# Side-chain replacements in a minibinder for a rhodanese-like protein

The starting design is a 71-residue minibinder directed at a rhodanese-like domain-containing protein from Moraxellaceae. All structures and binding effects described here come from computation, not experiment.

Target sequence: MRSSAVIKQLAITDFPAVQQDKPELHVWDVRDSKSFAEGHIVGAVNRPIEHLDASTLAGIPQGEPVYVLCGGGTKAGRAVTILEALDPTRDYVELKGGTRGAKAAGWPIVSEA

Starting design: HLSPAEKEAKFNMAFYFFRVAVFAYLRGHVSLKVVREFKRTLERMATSPKMRAGVRKARRMVREAIRKKAQ

Modelled complex:
Amino acid sequence: MRSSAVIKQLAITDFPAVQQDKPELHVWDVRDSKSFAEGHIVGAVNRPIEHLDASTLAGIPQGEPVYVLCGGGTKAGRAVTILEALDPTRDYVELKGGTRGAKAAGWPIVSEA
Amino acid sequence: HLSPAEKEAKFNMAFYFFRVAVFAYLRGHVSLKVVREFKRTLERMATSPKMRAGVRKARRMVREAIRKKAQ
């Protein structure tokens, strides 16, 4: 079986240019809650990969992309695969480099601990 | 040593993160303390009249966000 969906990827350091003055864009951090609490980029909402289901997507209007990140490894790509299986009609964009990439670029990191 | 143009670029990037923080606060995802920390960063960075005007805008945005949250 072949998926017809094309996973879009973007280096996280290019995301500010995409977001510009649109702070409302949906940014999901799919790491576990402990990693998220220890530090995450501002604007990200924690959606642990193990908890992704159809209800997670219900709050996202059709036609609005979901930007997905993790720590910088493969988890974000795996999460996009899961999301495509849940709803292939939506656009998902993997933010390559994730939280570690943002930190290396000097972005502020939020901790609510 | 940063040029005036480089300082302005860094201020504009910090302002971008500040705007994102304000929106996250309005959505209930971060505390007002976080928003104020981003604002203080802008205050420390402002070394030109244009940047100080940006700080005045940021202060207005925080007041407006607090008012909207109270509704």
């Amino acid at each position: 079986m072949r998926s017809s969906a094309v996973i879009k990827q973007l280096a996280i350091t290019d995301f500010p240019a995409v977001q510009q003055d649109k702070p409302e864009l949906h940014v999901w951090d799919v790491r576990d809650s402990k990693s998220f609490a220890e530090g995450h980029i501002v604007g990200a909402v924690n959606r642990p990969i193990e908890h992704l289901d159809a209800s997670t997507l219900a709050g996202i209007p059709q036609g609005e992309p979901v930007y997905v990140l993790c720590g910088g490894g493969t988890k974000a790509g795996r999460a996009v695969t899961i999301l495509e299986a849940l709803d292939p009609t939506r656009d998902y964009v993997e933010l390559k480099g994730g939280t570690r990439g943002a930190k290396a670029a000097g972005w502020p990191i939020v901790s609510e601990a | 040593h940063l040029s005036p143009a480089e300082k302005e670029a860094k201020f504009n990037m910090a302002f971008y993160f500040f705007r994102v923080a304000v929106f996250a606060y309005l959505r209930g995802h971060v505390s007002l303390k976080v928003v104020r920390e981003f604002k203080r960063t802008l205050e420390r960075m402002a070394t030109s009249p244009k940047m100080r005007a940006g700080v005045r805008k940021a202060r207005r945005m925080v007041r407006e966000a607090i008012r909207k949250k109270a509704q």

The binder's first helix lays M13, Y16, F17, V20 and F23 across the target and forms a salt bridge through R19. A loop carries H29 to target V45, and the second helix brings V34 and F38 against target V110. Each design is built from, and compared with, the best so far, called the template.

## F17->L

Binder F17 rests against target W107 and P108. In this binder, F17->L is predicted to reduce binding sharply. No reliable pose emerges, perhaps because leucine lacks a flat ring to lay against these residues. The template stands.

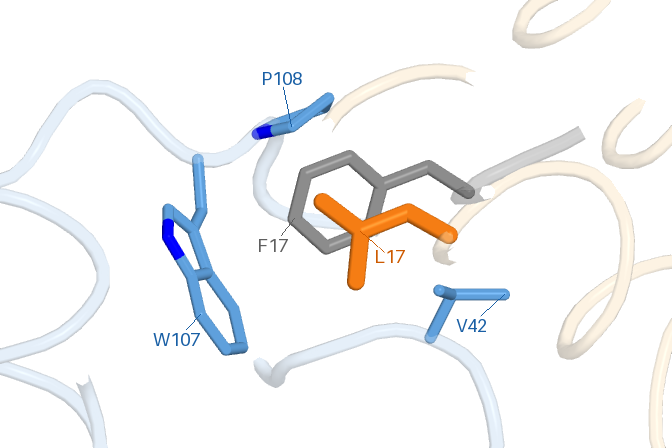
F17->L near target W107 and P108, with the old side chain gray, the new one orange and target residues blue. In every panel, a dashed line is a polar contact in that particular model; the description keeps to bonds found in a majority of the models.

## Y16->W

Binder Y16 contacts target P16 and Q19, hydrogen bonding to the latter. In simulations of the complex, the Y16->W variant is predicted to bind less favorably than the template and is dropped. Tryptophan keeps both contacts and reaches target Q20, but trades the Q19 hydrogen bond for one to the Q20 backbone, apparently a poor exchange.

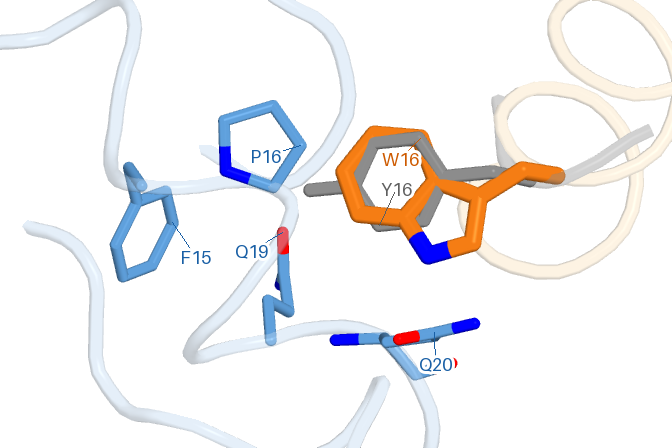
Y16->W beside target P16, Q19 and Q20.

## F17->H + F23->Y + H29->L

Binder F17 meets target W107 and P108, F23 meets target P23 and E24, and H29 meets target V45. It would seem that together these replacements leave predicted affinity higher, and this design becomes the template. All three positions keep their partners. Leucine may suit the nonpolar valine better, but no single replacement can be credited.

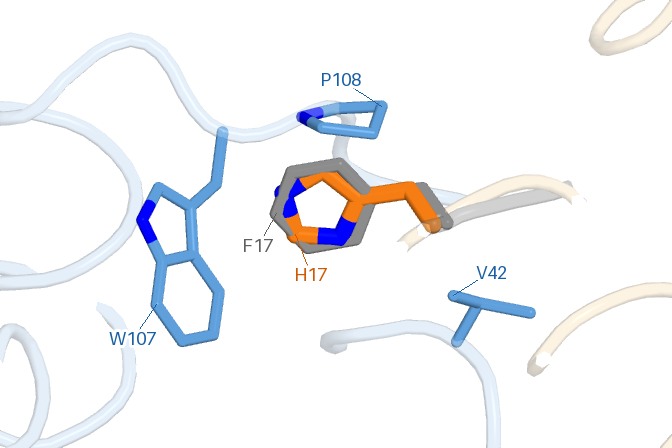
F17->H beside target W107 and P108.

## Y16->W on the revised template

Binder Y16 still holds its hydrogen bond to target Q19. Here Y16->W greatly reduces predicted binding and is discarded. Tryptophan adds contacts with target Q20 and W107, and binder R19 regains a salt bridge to target D21. Both tryptophan variants lose the Q19 hydrogen bond, suggesting that it matters more than added surface.

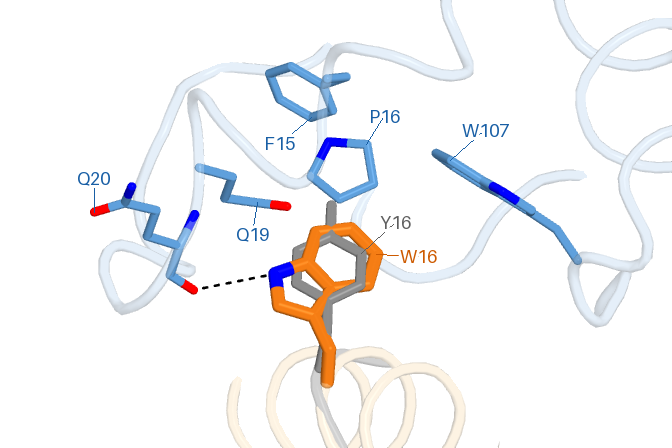
Y16->W among target P16, Q19, Q20 and W107.

## V20->M

Binder V20 sits against target V42. The V20->M variant is computed to bind less favorably than the template, which is retained. Methionine leaves V42 for target Q19 and P23, while binder F38 loses target V110. The longer chain probably disturbs a close nonpolar fit.

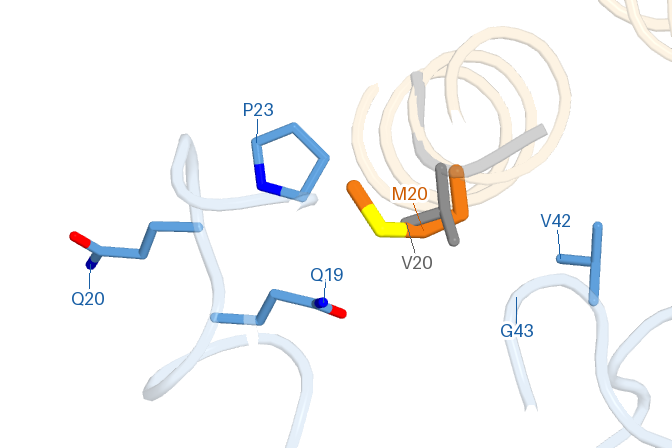
V20->M near target Q19, P23 and V42.

## R19->Y + A21->M + S31->R

Binder R19 contacts target D21, A21 grazes target V42, and S31 hydrogen bonds to target E112 through both backbone and side chain. This combination appears to leave predicted affinity much lower and is set aside. The complex cannot be placed with confidence. Crowding or lost serine bonds could each contribute.

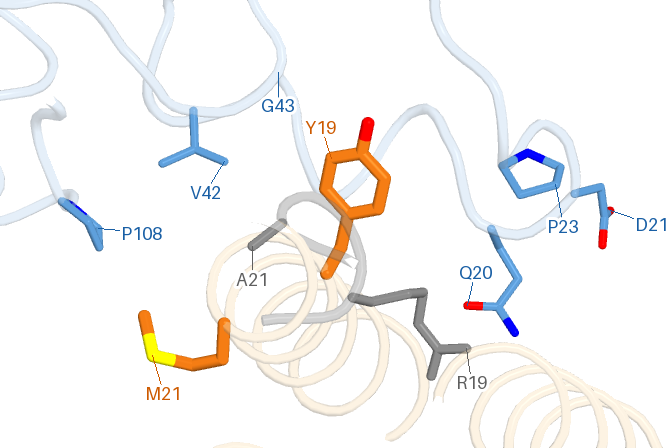
R19->Y + A21->M near target D21 and V42.

## R19->E + S31->T + V34->L

Binder R19 adjoins target D21, S31 bonds to target E112, and V34 touches target V110 and E112. In this binder, the three replacements cut computed binding severely, so none is kept. The pose is uncertain. Glutamate beside an aspartate may be repelled, though its effect is not isolated.

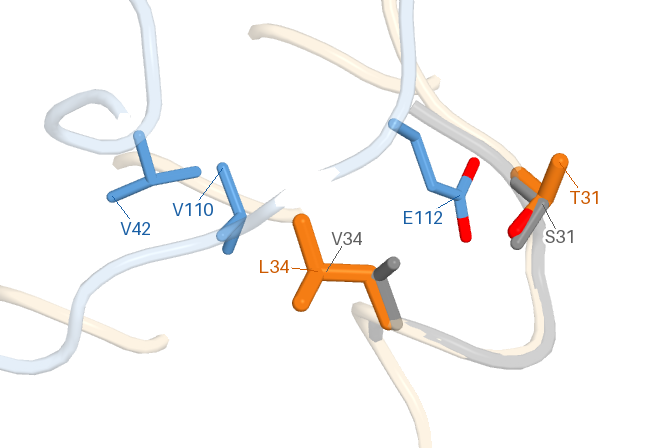
V34->L + S31->T, overlaid on the earlier pose, near target V110 and E112.

## Y23->R

Binder Y23 lies against target P23 and E24. In simulations, the Y23->R variant is predicted to bind far less favorably than the template, which stays. No dependable pose is found. Although arginine could pair with the glutamate, a ring against the proline seems more valuable.

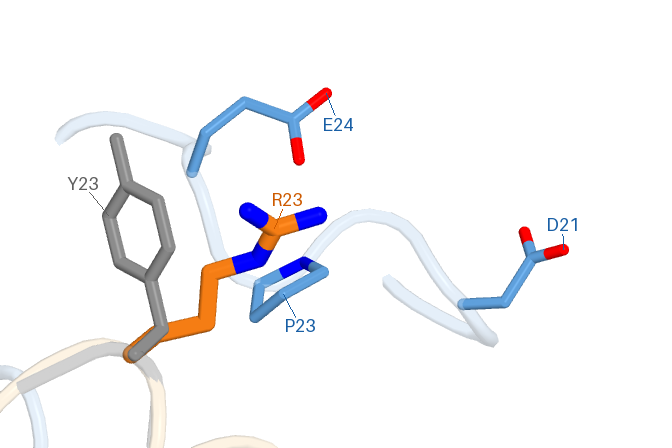
Y23->R, overlaid on the earlier pose, near target P23 and E24.

## H17->F + Y23->H + K39->L

Binder H17 touches target W107 and P108, Y23 touches target P23 and E24, and K39 has no lasting partner. The replacements seem to leave predicted affinity far lower and are not adopted. Contacts at all three positions are unchanged and do not explain the loss.

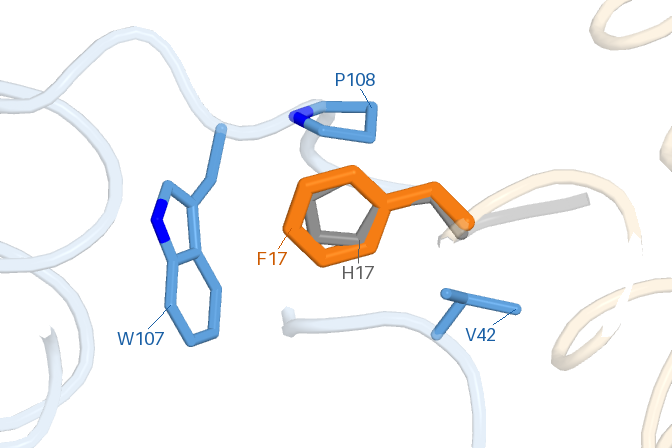
H17->F beside target W107 and P108.

## Y16->M + A21->V + V30->D

Binder Y16 engages target P16 and Q19, while A21 and V30 only brush target V42. In this binder, the combination is expected to weaken binding markedly, and the template is unchanged. No clear pose results. Methionine removes the hydrogen-bonding hydroxyl and aspartate brings charge toward a nonpolar residue; either might be costly.

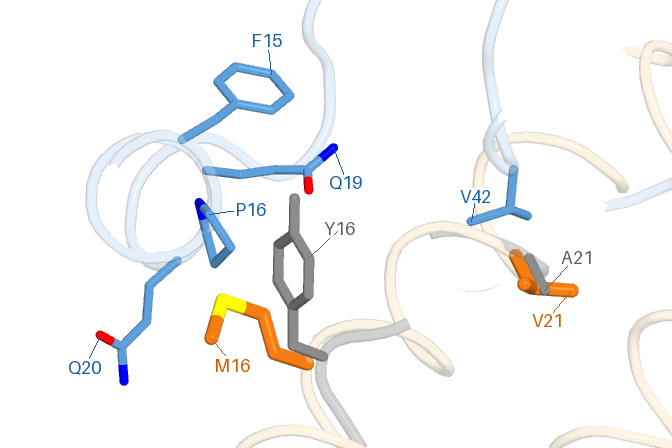
Y16->M + A21->V near target P16, Q19 and V42.

## R19->F + A24->I + L29->Y

Binder R19 meets target D21, A24 skims target V42 and G43, and L29 covers target V45. The variant is predicted to bind much less favorably than the template and is dropped. Its placement is unresolved. The larger side chains at binder positions 24 and 29 may hold the surfaces apart, but the cause cannot be assigned.

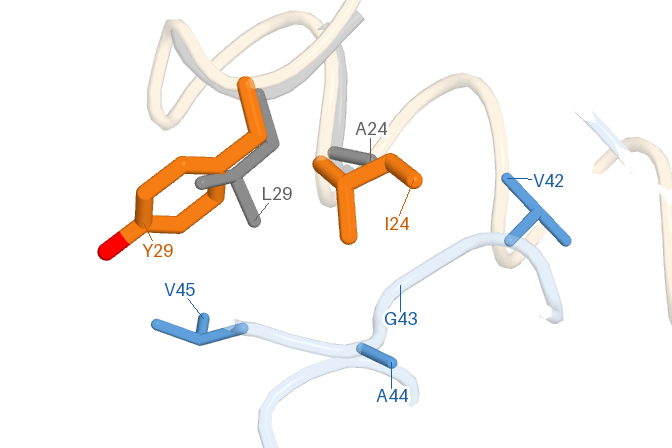
L29->Y + A24->I, overlaid on the earlier pose, near target V42, G43 and V45.

## H17->W

Binder H17 sets its ring against target W107 and P108. It would seem that H17->W leaves computed affinity much lower, so histidine stays. No trustworthy pose is obtained. Taken with the leucine result, this suggests room for a single flat ring but not a fused pair.

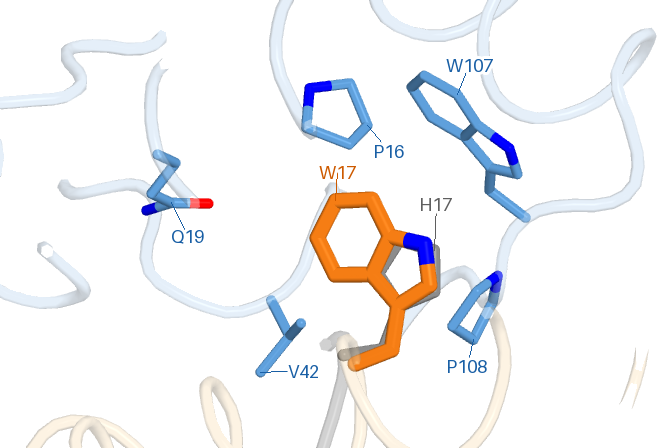
H17->W near target W107 and P108.

## M13->K + A21->W + Y23->L

Binder M13 contacts target P16, A21 lightly touches target V42, and Y23 meets target P23 and E24. These replacements strongly reduce predicted binding and are discarded. The model settles on no convincing pose. Added charge, added bulk and the loss of a ring are all plausible causes.

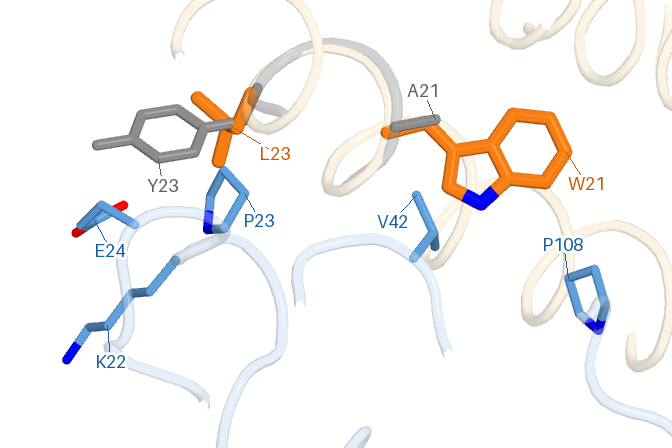
A21->W + Y23->L, overlaid on the earlier pose, near target P23, E24 and V42.

## E37->R

Binder E37, on the second helix, makes no persistent target contact. In simulations, the E37->R variant is predicted to bind more favorably than the template and succeeds it. Arginine just reaches target I109 and V110. So light a contact may not be the whole explanation; positive charge could also suit a target segment that carries E112.

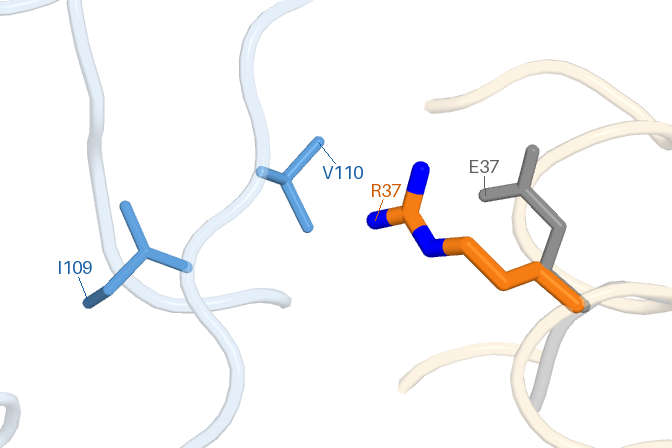
E37->R beside target I109 and V110.

## R37->L

Binder R37 skims target I109 and V110. It appears that R37->L leaves predicted affinity lower, and arginine is retained. Leucine, like the original glutamate, finds no steady partner, so reach or positive charge probably counts for more here than hydrophobicity.

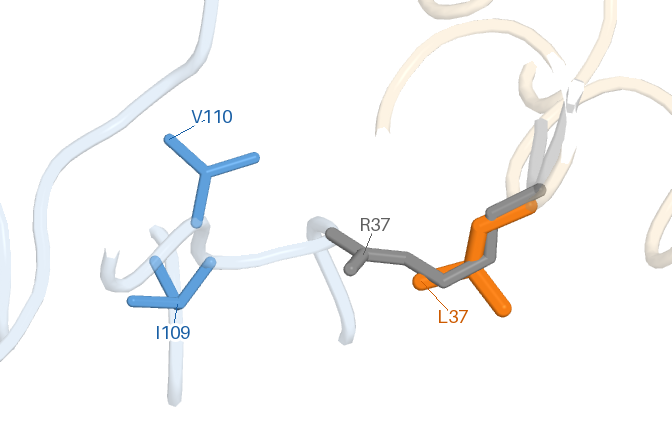
R37->L near target I109 and V110.

## R19->H

Binder R19 lies against target D21. In this binder, R19->H boosts predicted binding and enters the template. Histidine keeps D21 and adds target P23, plausibly because a small polar ring suits both aspartate and proline. The earlier tyrosine and phenylalanine here came with other replacements and cannot be judged alone.

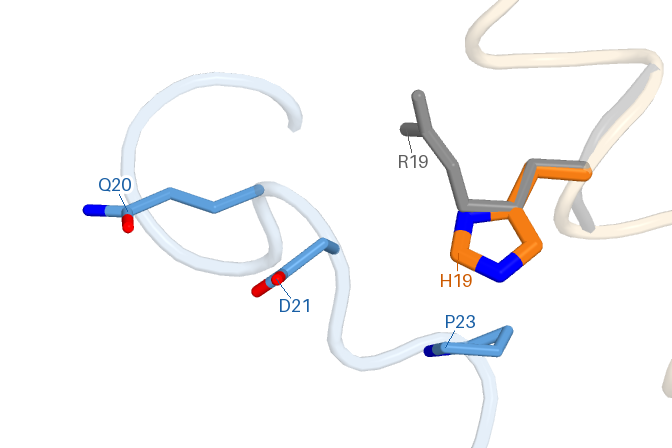
R19->H beside target D21 and P23.

## A21->F

Binder A21 makes only glancing contact with target V42. The A21->F variant is computed to bind far less favorably than the template and is not kept. It yields no credible pose. The same holds for every design that enlarges this alanine, which suggests that space here is tight.

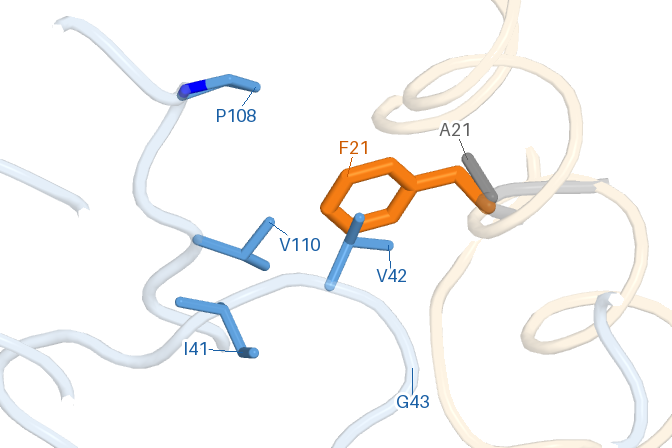
A21->F, overlaid on the earlier pose, near target V42 and P108.

## The final design and the preferences of the target

The best design carries F17->H + R19->H + F23->Y + H29->L + E37->R. It is predicted to bind far more favorably than the starting design, with a confidently modelled interface.

Final design: HLSPAEKEAKFNMAFYHFHVAVYAYLRGLVSLKVVRRFKRTLERMATSPKMRAGVRKARRMVREAIRKKAQ

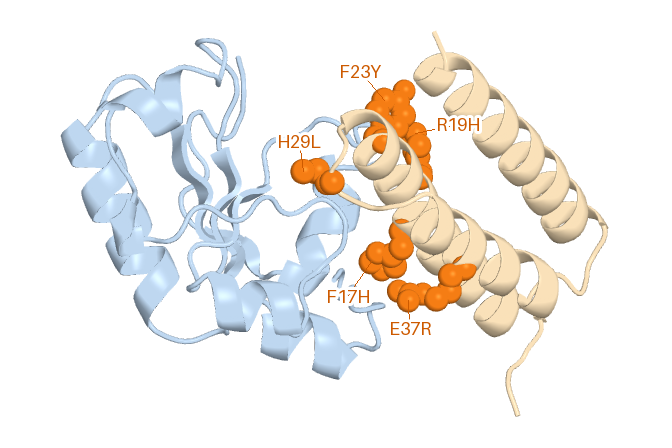
The final complex, with the target pale blue, the binder pale orange and the replaced side chains as orange spheres.

The predictions favor a nonpolar center, with compact binder V20 on target V42, V34 on target V110, and F38 spanning target V42, P108 and V110. Around it they favor rings of particular sizes: binder Y16 hydrogen bonding to target Q19, a single ring at binder position 17 against target W107 and P108, and binder H19 and Y23 against target P23, with the histidine also meeting target D21. Arginine is preferred at binder position 37. Binder M13 on target P16, L29 on target V45 and S31 bonded to target E112 complete the interface, although none is tested alone.

The predictions disfavor tryptophan at binder positions 16 and 17, leucine at 17 and 37, arginine at 23, methionine at 20 and bulk at 21. On this surface, a close fit appears to count for more than a larger side chain.